# Fitting an antibody to a Thalassobaculum carrier domain

The target was a carrier domain-containing protein from the bacterium Thalassobaculum, and the sequence used may be just one domain of it.

Target sequence: MSAERFETVCAVVAETLDVDRAEIDADTCSATLPLWDSLAHLMIINAVEKRFDIVLPRRDAYTVRNVGELAGLVDRQLATGA

The binder was an antibody Fv with a heavy chain (HC) and a light chain (LC), each numbered sequentially. Residues without a chain label belong to the target.

Starting design: VH: EVQLVESGGGLVQPGGSLRLSCAASGFTFSDYDMSWVRQAPGKGLEWVSLIGENGAITYYADSVKGRFTISRDNSKNTLYLQMNSLRAEDTAVYYCARGTFPFPGIELDVWGQGTLVTVSS VL: DIQMTQSPSSLSASVGDRVTITCQASQDDDGFLNWYQQKPGKAPKLLIYDTTNLETGVPSRFSGSGSGTDFTFTISSLQPEDIATYYCQQLDVDTFTFGQGTKVEIK

Predicted starting complex, target first:
Amino acid sequence: MSAERFETVCAVVAETLDVDRAEIDADTCSATLPLWDSLAHLMIINAVEKRFDIVLPRRDAYTVRNVGELAGLVDRQLATGA
Amino acid sequence: EVQLVESGGGLVQPGGSLRLSCAASGFTFSDYDMSWVRQAPGKGLEWVSLIGENGAITYYADSVKGRFTISRDNSKNTLYLQMNSLRAEDTAVYYCARGTFPFPGIELDVWGQGTLVTVSS
Amino acid sequence: DIQMTQSPSSLSASVGDRVTITCQASQDDDGFLNWYQQKPGKAPKLLIYDTTNLETGVPSRFSGSGSGTDFTFTISSLQPEDIATYYCQQLDVDTFTFGQGTKVEIK
């Protein structure tokens, strides 16, 4: 996974939640960022799908536990298309 | 017993305002996203608004955006819908509904009995 | 946005008949497809979630199937208490969309 892809995922998360990019890292999750509730999770998945022009497997997307896992899912989905 | 009870409906003139309340009991209210769904007389179901567990994130149908405000008070187990600039087409029974939790949190598994809002001159 | 189209908009059938209602999504986004029952004068009730799963307490004569854009709700043997309007709902992250409903009556 490229550093550029990971940075893009973090930027999408920060933009969707309207927080500073500096608050987002691979370990960011609902426990570390209270704005990240279940509705925010749905918004983040949609925003990521739109940014990368992909469709994430919905059950996998809803079970990611942090930004790192989300980025891994995005990377795997893009590789499937490559 | 899981229950949702809506209140605050009534007759109001066009341009008027109403505030709907939905009292929740029998479950941990703060763990669930919540929705308002309405049904005009003789018509189908229309989703109106959705609010996340902590109240920070909201969505609205285009037909109500800018006029309605969804909110919640988790300390009182209560969901609200502030309706302003009401129009005749807002006439409907308004239902409060719970999104399923813990995952995937998006099916409306518990519904209240509804409260009627009539917008008429 | 995903639009949900139900067919038929209404039907009449005899007790014991097999009833089939279809729901077509405008796009395949691998979302969740639910079915709700609304009896006259009552609030909606969730019957089937995630295409095929019966909610607790729902009789086994109700079933759901389908994939992609085409989904089917079936009552294997219509009963008098099944007089209701049935709605499909697909949850897309951008919109929460109900079908227009199918009214089921007894002949």
């Amino acid at each position: 996974m490229s550093a550029e892809r990971f940075e893009t995922v973090c930027a999408v998360v920060a933009e969707t939640l309207d927080v500073d990019r500096a608050e987002i890292d691979a370990d960011t999750c609902s426990a570390t960022l209270p704005l990240w509730d279940s509705l925010a999770h749905l918004m983040i998945i949609n925003a990521v799908e739109k940014r990368f022009d992909i469709v994430l497997p919905r059950r996998d997307a809803y079970t990611v536990r942090n930004v790192g896992e989300l980025a891994g899912l995005v990377d795997r989905q893009l590789a499937t298309g490559a | 017993e899981v229950q949702l009870v809506e209140s605050g409906g009534g007759l109001v003139q066009p341009g008027g305002s109403l505030r709907l309340s939905c009292a929740a009991s029998g479950f941990t209210f703060s763990d669930y996203d919540m929705s308002w769904v309405r049904q005009a007389p003789g018509k189908g179901l229309e989703w109106v608004s959705l609010i996340g567990e902590n109240g920070a994130i909201t969505y609205y149908a285009d037909s109500v955006k800018g006029r309605f405000t969804i909110s919640r008070d988790n300390s009182k187990n209560t969901l609200y819908l502030q309706m302003n600039s009401l129009r005749a087409e807002d006439t409907a029974v308004y239902y409060c509904a719970r999104g399923t939790f813990p995952f995937p949190g998006i099916e409306l598994d518990v519904w209240g009995q509804g409260t009627l809002v009539t917008v008429s001159s | 946005d995903i639009q949900m189209t139900q067919s038929p908009s209404s039907l009449s059938a005899s007790v014991g008949d097999r009833v089939t209602i279809t729901c077509q999504a405008s796009q395949d986004d691998d979302g969740f497809l639910n079915w709700y029952q609304q009896k006259p004068g009552k609030a909606p009730k969730l019957l089937i979630y995630d295409t095929t799963n019966l909610e607790t307490g729902v009789p086994s004569r109700f079933s759901g199937s389908g994939s992609g854009t085409d989904f089917t709700f079936t009552i294997s043997s219509l009963q008098p208490e099944d007089i209701a309007t049935y709605y499909c709902q697909q949850l897309d992250v951008d919109t929460f969309t109900f079908g227009q409903g199918t009214k089921v009556e007894i002949k």

The site comprised loop residues P34, L35 and D37, a helical stretch from S38 to N46, and the helical residues R58 and Y62. Every structure and every verdict on binding here was computed, not measured.

Each step altered the baseline, the best design so far. The starting design could not be placed reliably on the target, so its residues had no trustworthy contacts.

## The heavy- and light-chain loops

Step 1 changed L to Y at HC position 50 (CDR-H2) and D to E at LC position 30 (CDR-L1). The pair came out behind in the prediction. Neither the added ring nor the longer acid had a dependable place on the target.

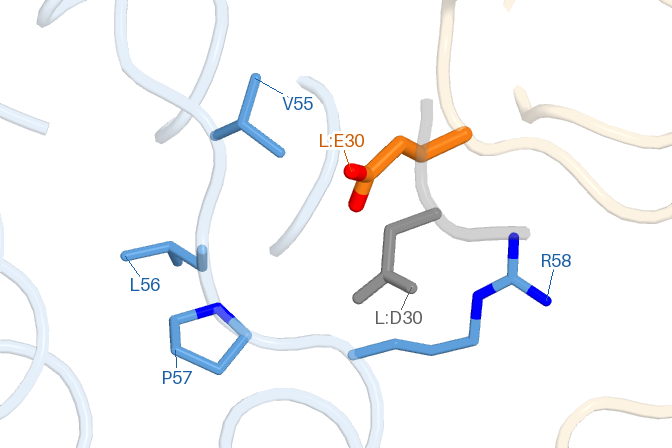
LC D30E near target V55, L56, P57 and R58, with the old side chain gray, the new one orange and target residues blue. Dashes in these pictures mark polar contacts in a single prediction; the text counts only contacts that most of the models share.

Step 2 swapped P to M at HC position 104, in CDR-H3. Predicted affinity was lower. Removing proline can loosen a loop, but with the pose still uncertain, that was only a possibility.

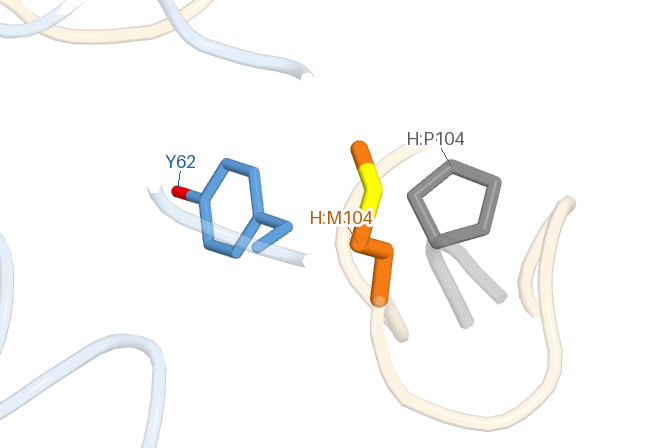
HC P104M near target Y62.

In step 3, CDR-H2 took G to A at HC position 52 and A to P at HC position 56. This design was predicted to bind more weakly. Both substitutions restrict the backbone, yet no clear pose emerged.

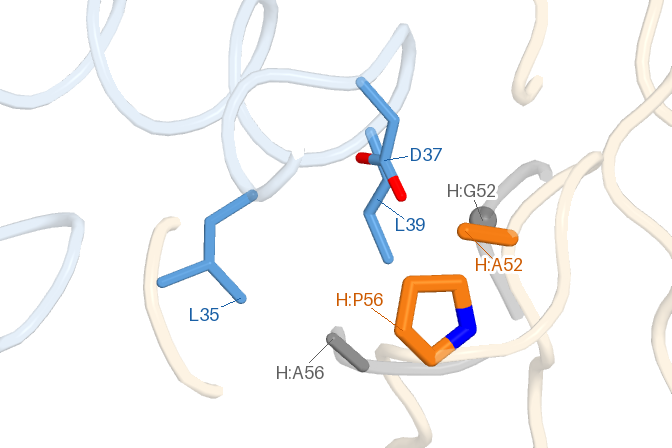
HC G52A and A56P with target L35, D37 and L39.

Step 4 removed two acids, through D to P at LC position 30 and D to L at LC position 50 (CDR-L2). The variant was predicted to bind worse, and shedding negative charge left its placement unresolved.

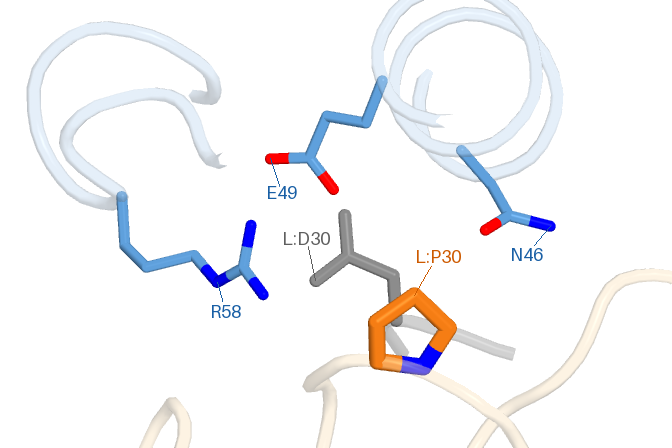
LC D30P with target N46, E49 and R58, the old binder overlaid on the new pose.

Step 5 paired L to Q at HC position 50 with E to S at HC position 53. Together they were predicted to destabilize the complex. Neither neutral, polar side chain found an identifiable partner.

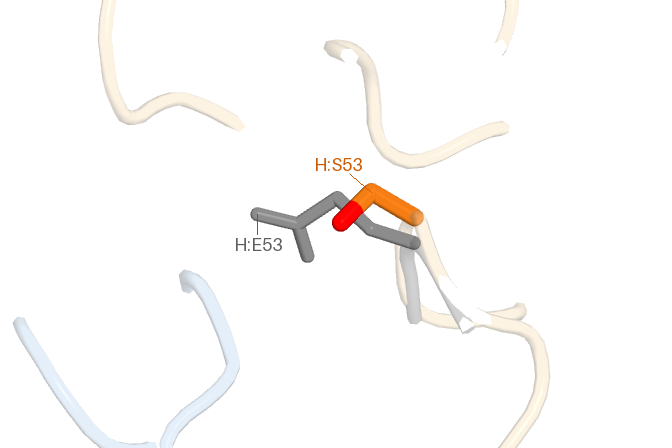
HC E53S, the old binder overlaid on the new pose, with no target residue near enough to show.

Step 6 made one CDR-H2 substitution, N to H at HC position 54. It fell behind the baseline in the prediction. Histidine is bulkier and hydrogen-bonds with a different geometry, though no reliable contacts tied that to the loss.

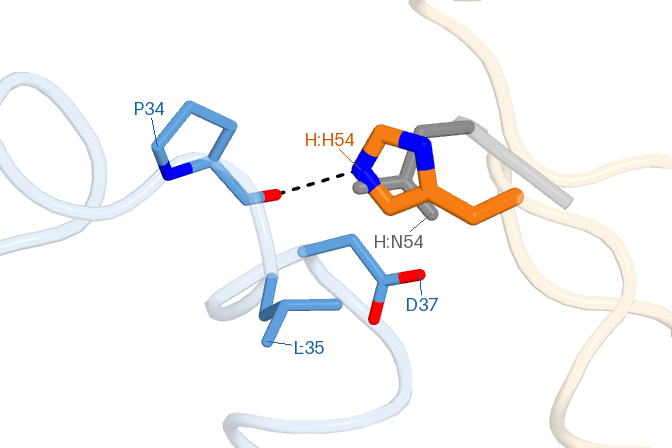
HC N54H beside target P34, L35 and D37.

Step 7 neutralized part of CDR-L1, with D to Q at LC position 29 and D to M at LC position 30. Predicted affinity dropped, and the binding position remained in doubt.

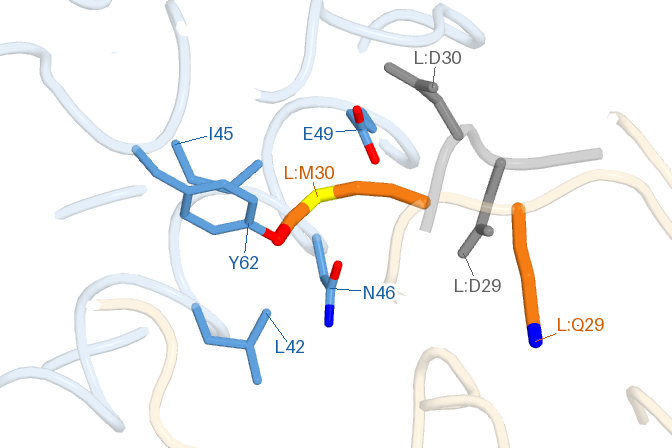
LC D29Q and D30M with target L42, I45, N46, E49 and Y62, the old binder overlaid on the new pose.

## The aromatic positions and nearby loops

Step 8 combined G to E at HC position 52 with F to I at LC position 32 (CDR-L1). The prediction was for weaker binding. One substitution added charge and the other removed a ring, and their effects could not be separated.

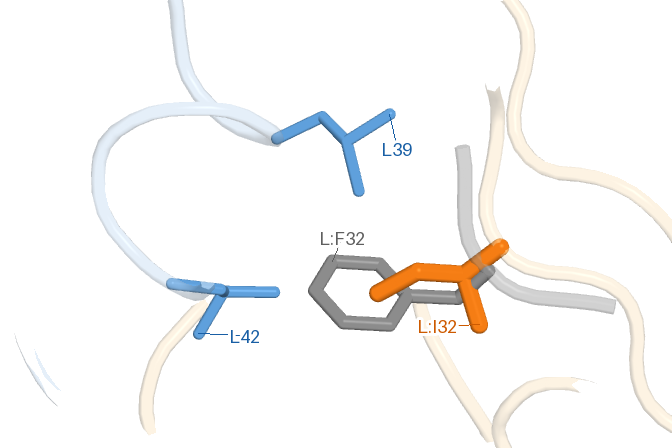
LC F32I with target L39 and L42, the old binder overlaid on the new pose.

Step 9 tried D to Y at LC position 29 and D to E at LC position 50. The design was predicted to bind worse. Tyrosine offers a broad surface for contact, but the model gave it no definite home.

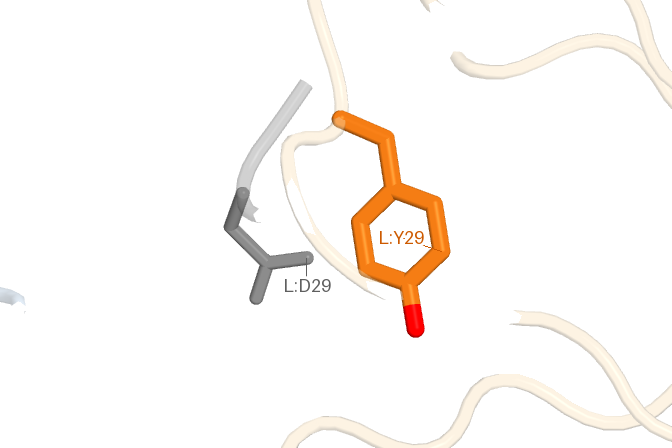
LC D29Y, the old binder overlaid on the new pose, with no target residue within drawing range.

For step 10, G to A at HC position 52 returned alongside F to W at HC position 103 (CDR-H3). These came out behind in the prediction. Enlarging both side chains did not settle the pose.

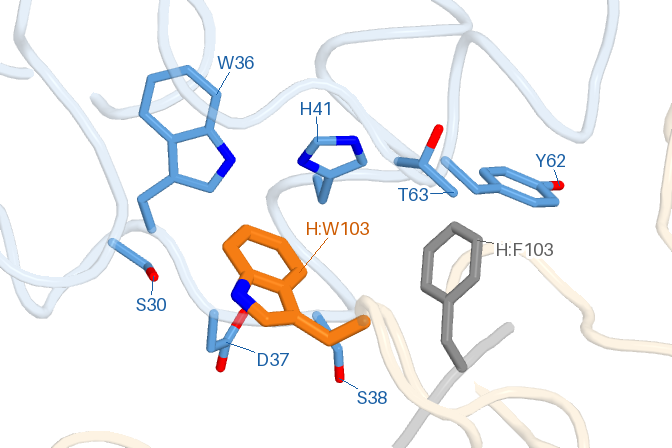
HC F103W among target residues including W36, D37, S38, H41 and Y62.

Step 11 revisited L to Y at HC position 50, now with F to E at HC position 103. The pair was predicted to destabilize the complex. Trading a hydrophobic ring for a charge can be costly, but the uncertain model could not confirm that cause.

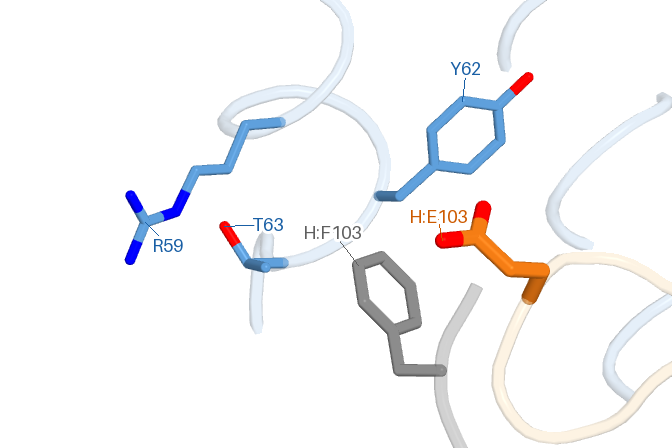
HC F103E near target R59, Y62 and T63.

Step 12 shrank a CDR-H3 residue, F to V at HC position 101. Predicted affinity was lower. Valine's shorter reach may have mattered, although no contacts could be assigned.

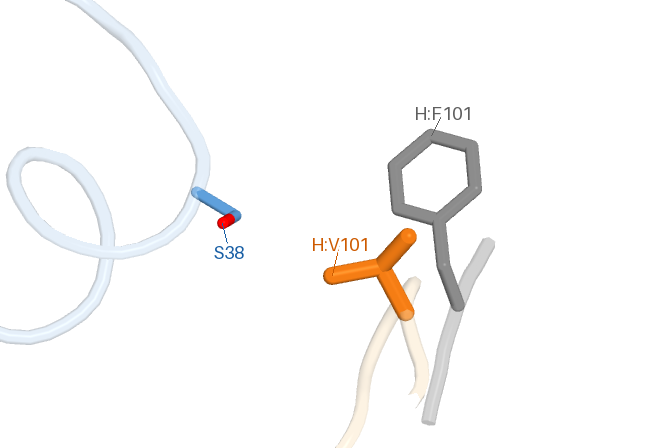
HC F101V near target S38.

Step 13 made Y to G at HC position 59 (CDR-H2) and F to Y at LC position 32. This variant was predicted to bind more weakly. Losing a whole side chain is more drastic than gaining a hydroxyl, but neither was tested alone.

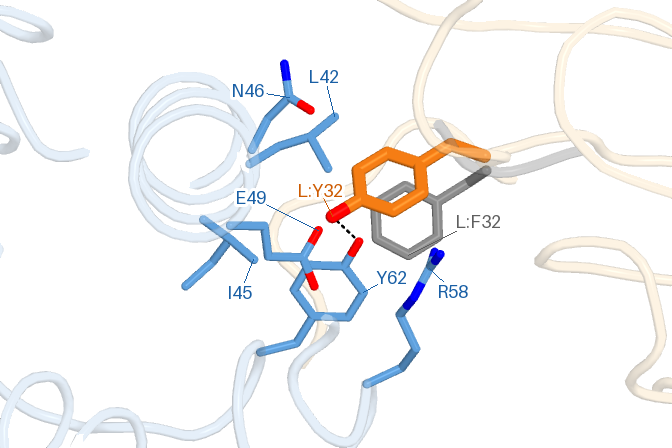
LC F32Y with target L42, I45, N46, E49, R58 and Y62, the old binder overlaid on the new pose.

## CDR-L3 and CDR-H2

Step 14 introduced a polar residue into CDR-L3, V to Q at LC position 93. Predicted binding was essentially unchanged and the pose still unclear, so the starting design remained the baseline.

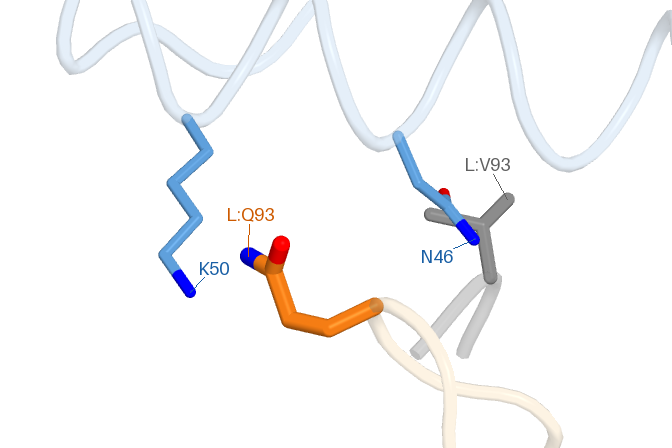
LC V93Q with target N46 and K50, the old binder overlaid on the new pose.

Step 15 changed I to L at HC position 57 and T to A at HC position 58, CDR-H2 neighbors with no established contacts. The design came out far ahead in the prediction and became the baseline. It now had a credible pose, with HC L57 resting against L39, A40 and M43, and HC A58 grazing L39 and M43. Leucine may fit this hydrophobic helix face better than isoleucine, which branches nearer the backbone. Both substitutions removed such a branch, however, so the credit could not be divided.

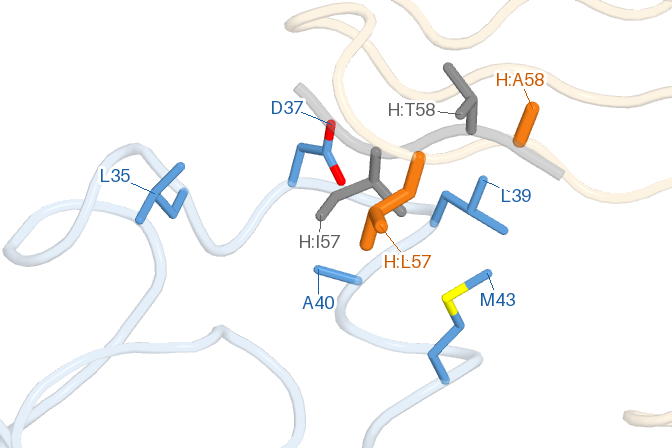
HC I57L and T58A with target L35, D37, L39, A40 and M43.

## The surface from L39 and S38 to Y62

Step 16 made D to T at HC position 33 (CDR-H1) and D to G at LC position 30. HC D33 had hydrogen-bonded to S38. LC D30 had lain against P57 and formed a salt bridge and a backbone hydrogen bond with R59, while sitting near the like-charged D60.

The pair was predicted to bind more tightly and was carried forward. HC T33 only brushed S38, as LC G30 did R58. LC D29 also lost its backbone hydrogen bond to R58, and LC L91 its contact with Y62. These losses did not explain the gain. Relief of repulsion near D60 may have helped, but other neutral residues at LC position 30 had been in losing pairs on the starting design.

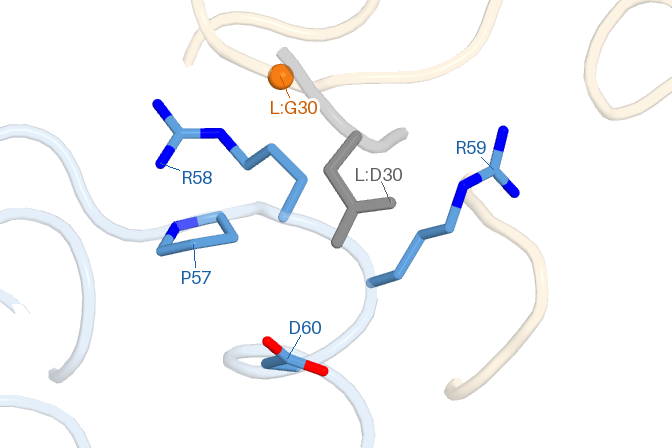
LC D30G with target P57, R58, R59 and D60.

Step 17 altered CDR-H3, with F to Q at HC position 101 and I to V at HC position 106. The phenylalanine had made only slight contact with S38, and the isoleucine had leaned on Y62. Predicted affinity stayed about level, so the baseline stood. HC Q101 had no consistent partner, while HC V106 met L42. One hydrophobic contact may simply have replaced another.

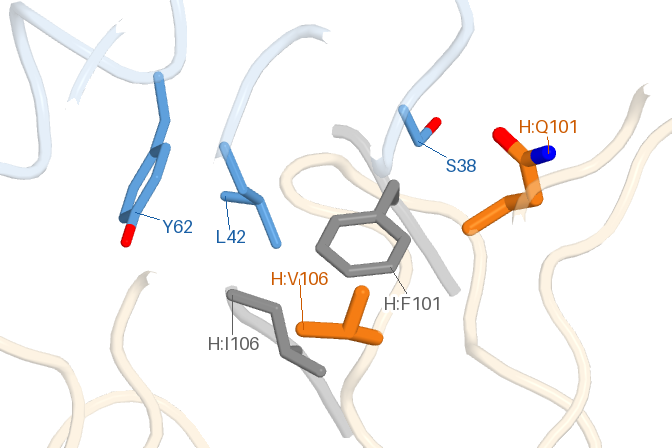
HC F101Q and I106V with target S38, L42 and Y62.

Step 18 changed L to K at HC position 50, where leucine had sat against L39. The substitution was predicted to stabilize the complex and was kept. Lysine maintained the L39 contact, plausibly through its hydrocarbon stem, with no salt bridge seen. Elsewhere, HC Y59 gained contact with M43, and HC F101 with L42 and Y62, suggesting that the interface had settled more snugly. Tyrosine and glutamine had been tried here only in pairs on the starting design, so they offered no clean comparison.

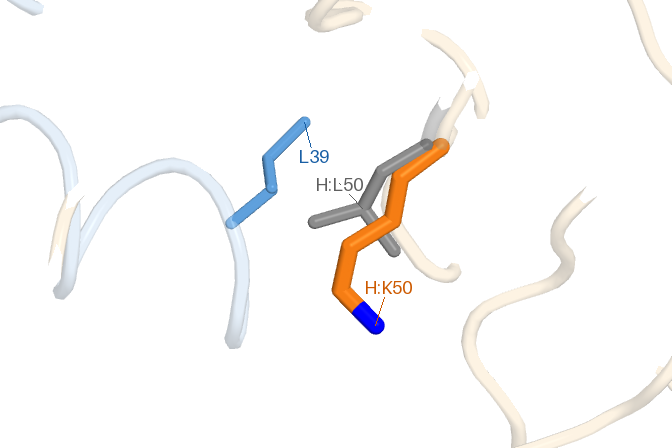
HC L50K beside target L39.

## What this target wants

The best design came from step 18 and was predicted to bind far better than the start, with a confidently modelled interface. It carried HC T33, K50, L57 and A58, plus LC G30.

Final design: VH: EVQLVESGGGLVQPGGSLRLSCAASGFTFSDYTMSWVRQAPGKGLEWVSKIGENGALAYYADSVKGRFTISRDNSKNTLYLQMNSLRAEDTAVYYCARGTFPFPGIELDVWGQGTLVTVSS VL: DIQMTQSPSSLSASVGDRVTITCQASQDDGGFLNWYQQKPGKAPKLLIYDTTNLETGVPSRFSGSGSGTDFTFTISSLQPEDIATYYCQQLDVDTFTFGQGTKVEIK

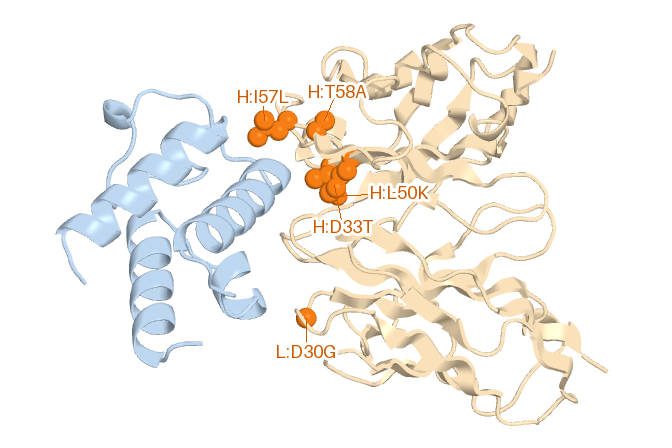
The final complex, with the target pale blue, the binder pale orange and side chains that differ from the start as orange spheres.

The predictions favor hydrophobic cover for the helical face. HC L57 covered A40 and M43, HC Y59 met L39 and M43, and HC K50 reached L39. Rings suited L42 and Y62: HC F101 and P102 touched both, LC F96 met L42, and LC F32 met Y62. HC F103 lay against S38 and H41, and LC V93 against I45, N46 and R58.

At the edges, the model favors polar partners. HC N54 hydrogen-bonded to D37 and the P34 backbone. HC E53 hydrogen-bonded to S38 and, through its backbone, to D37, despite their like charges. LC D92 formed a salt bridge with R58 and a hydrogen bond to Y62. Many of these positions were never tested alone.

The predictions argue against HC H54, V101 and M104, each of which lost as a single substitution, though only on the poorly placed starting design. They also caution against keeping every polar bond, since the design that gave up its salt bridge to R59 was predicted to bind better.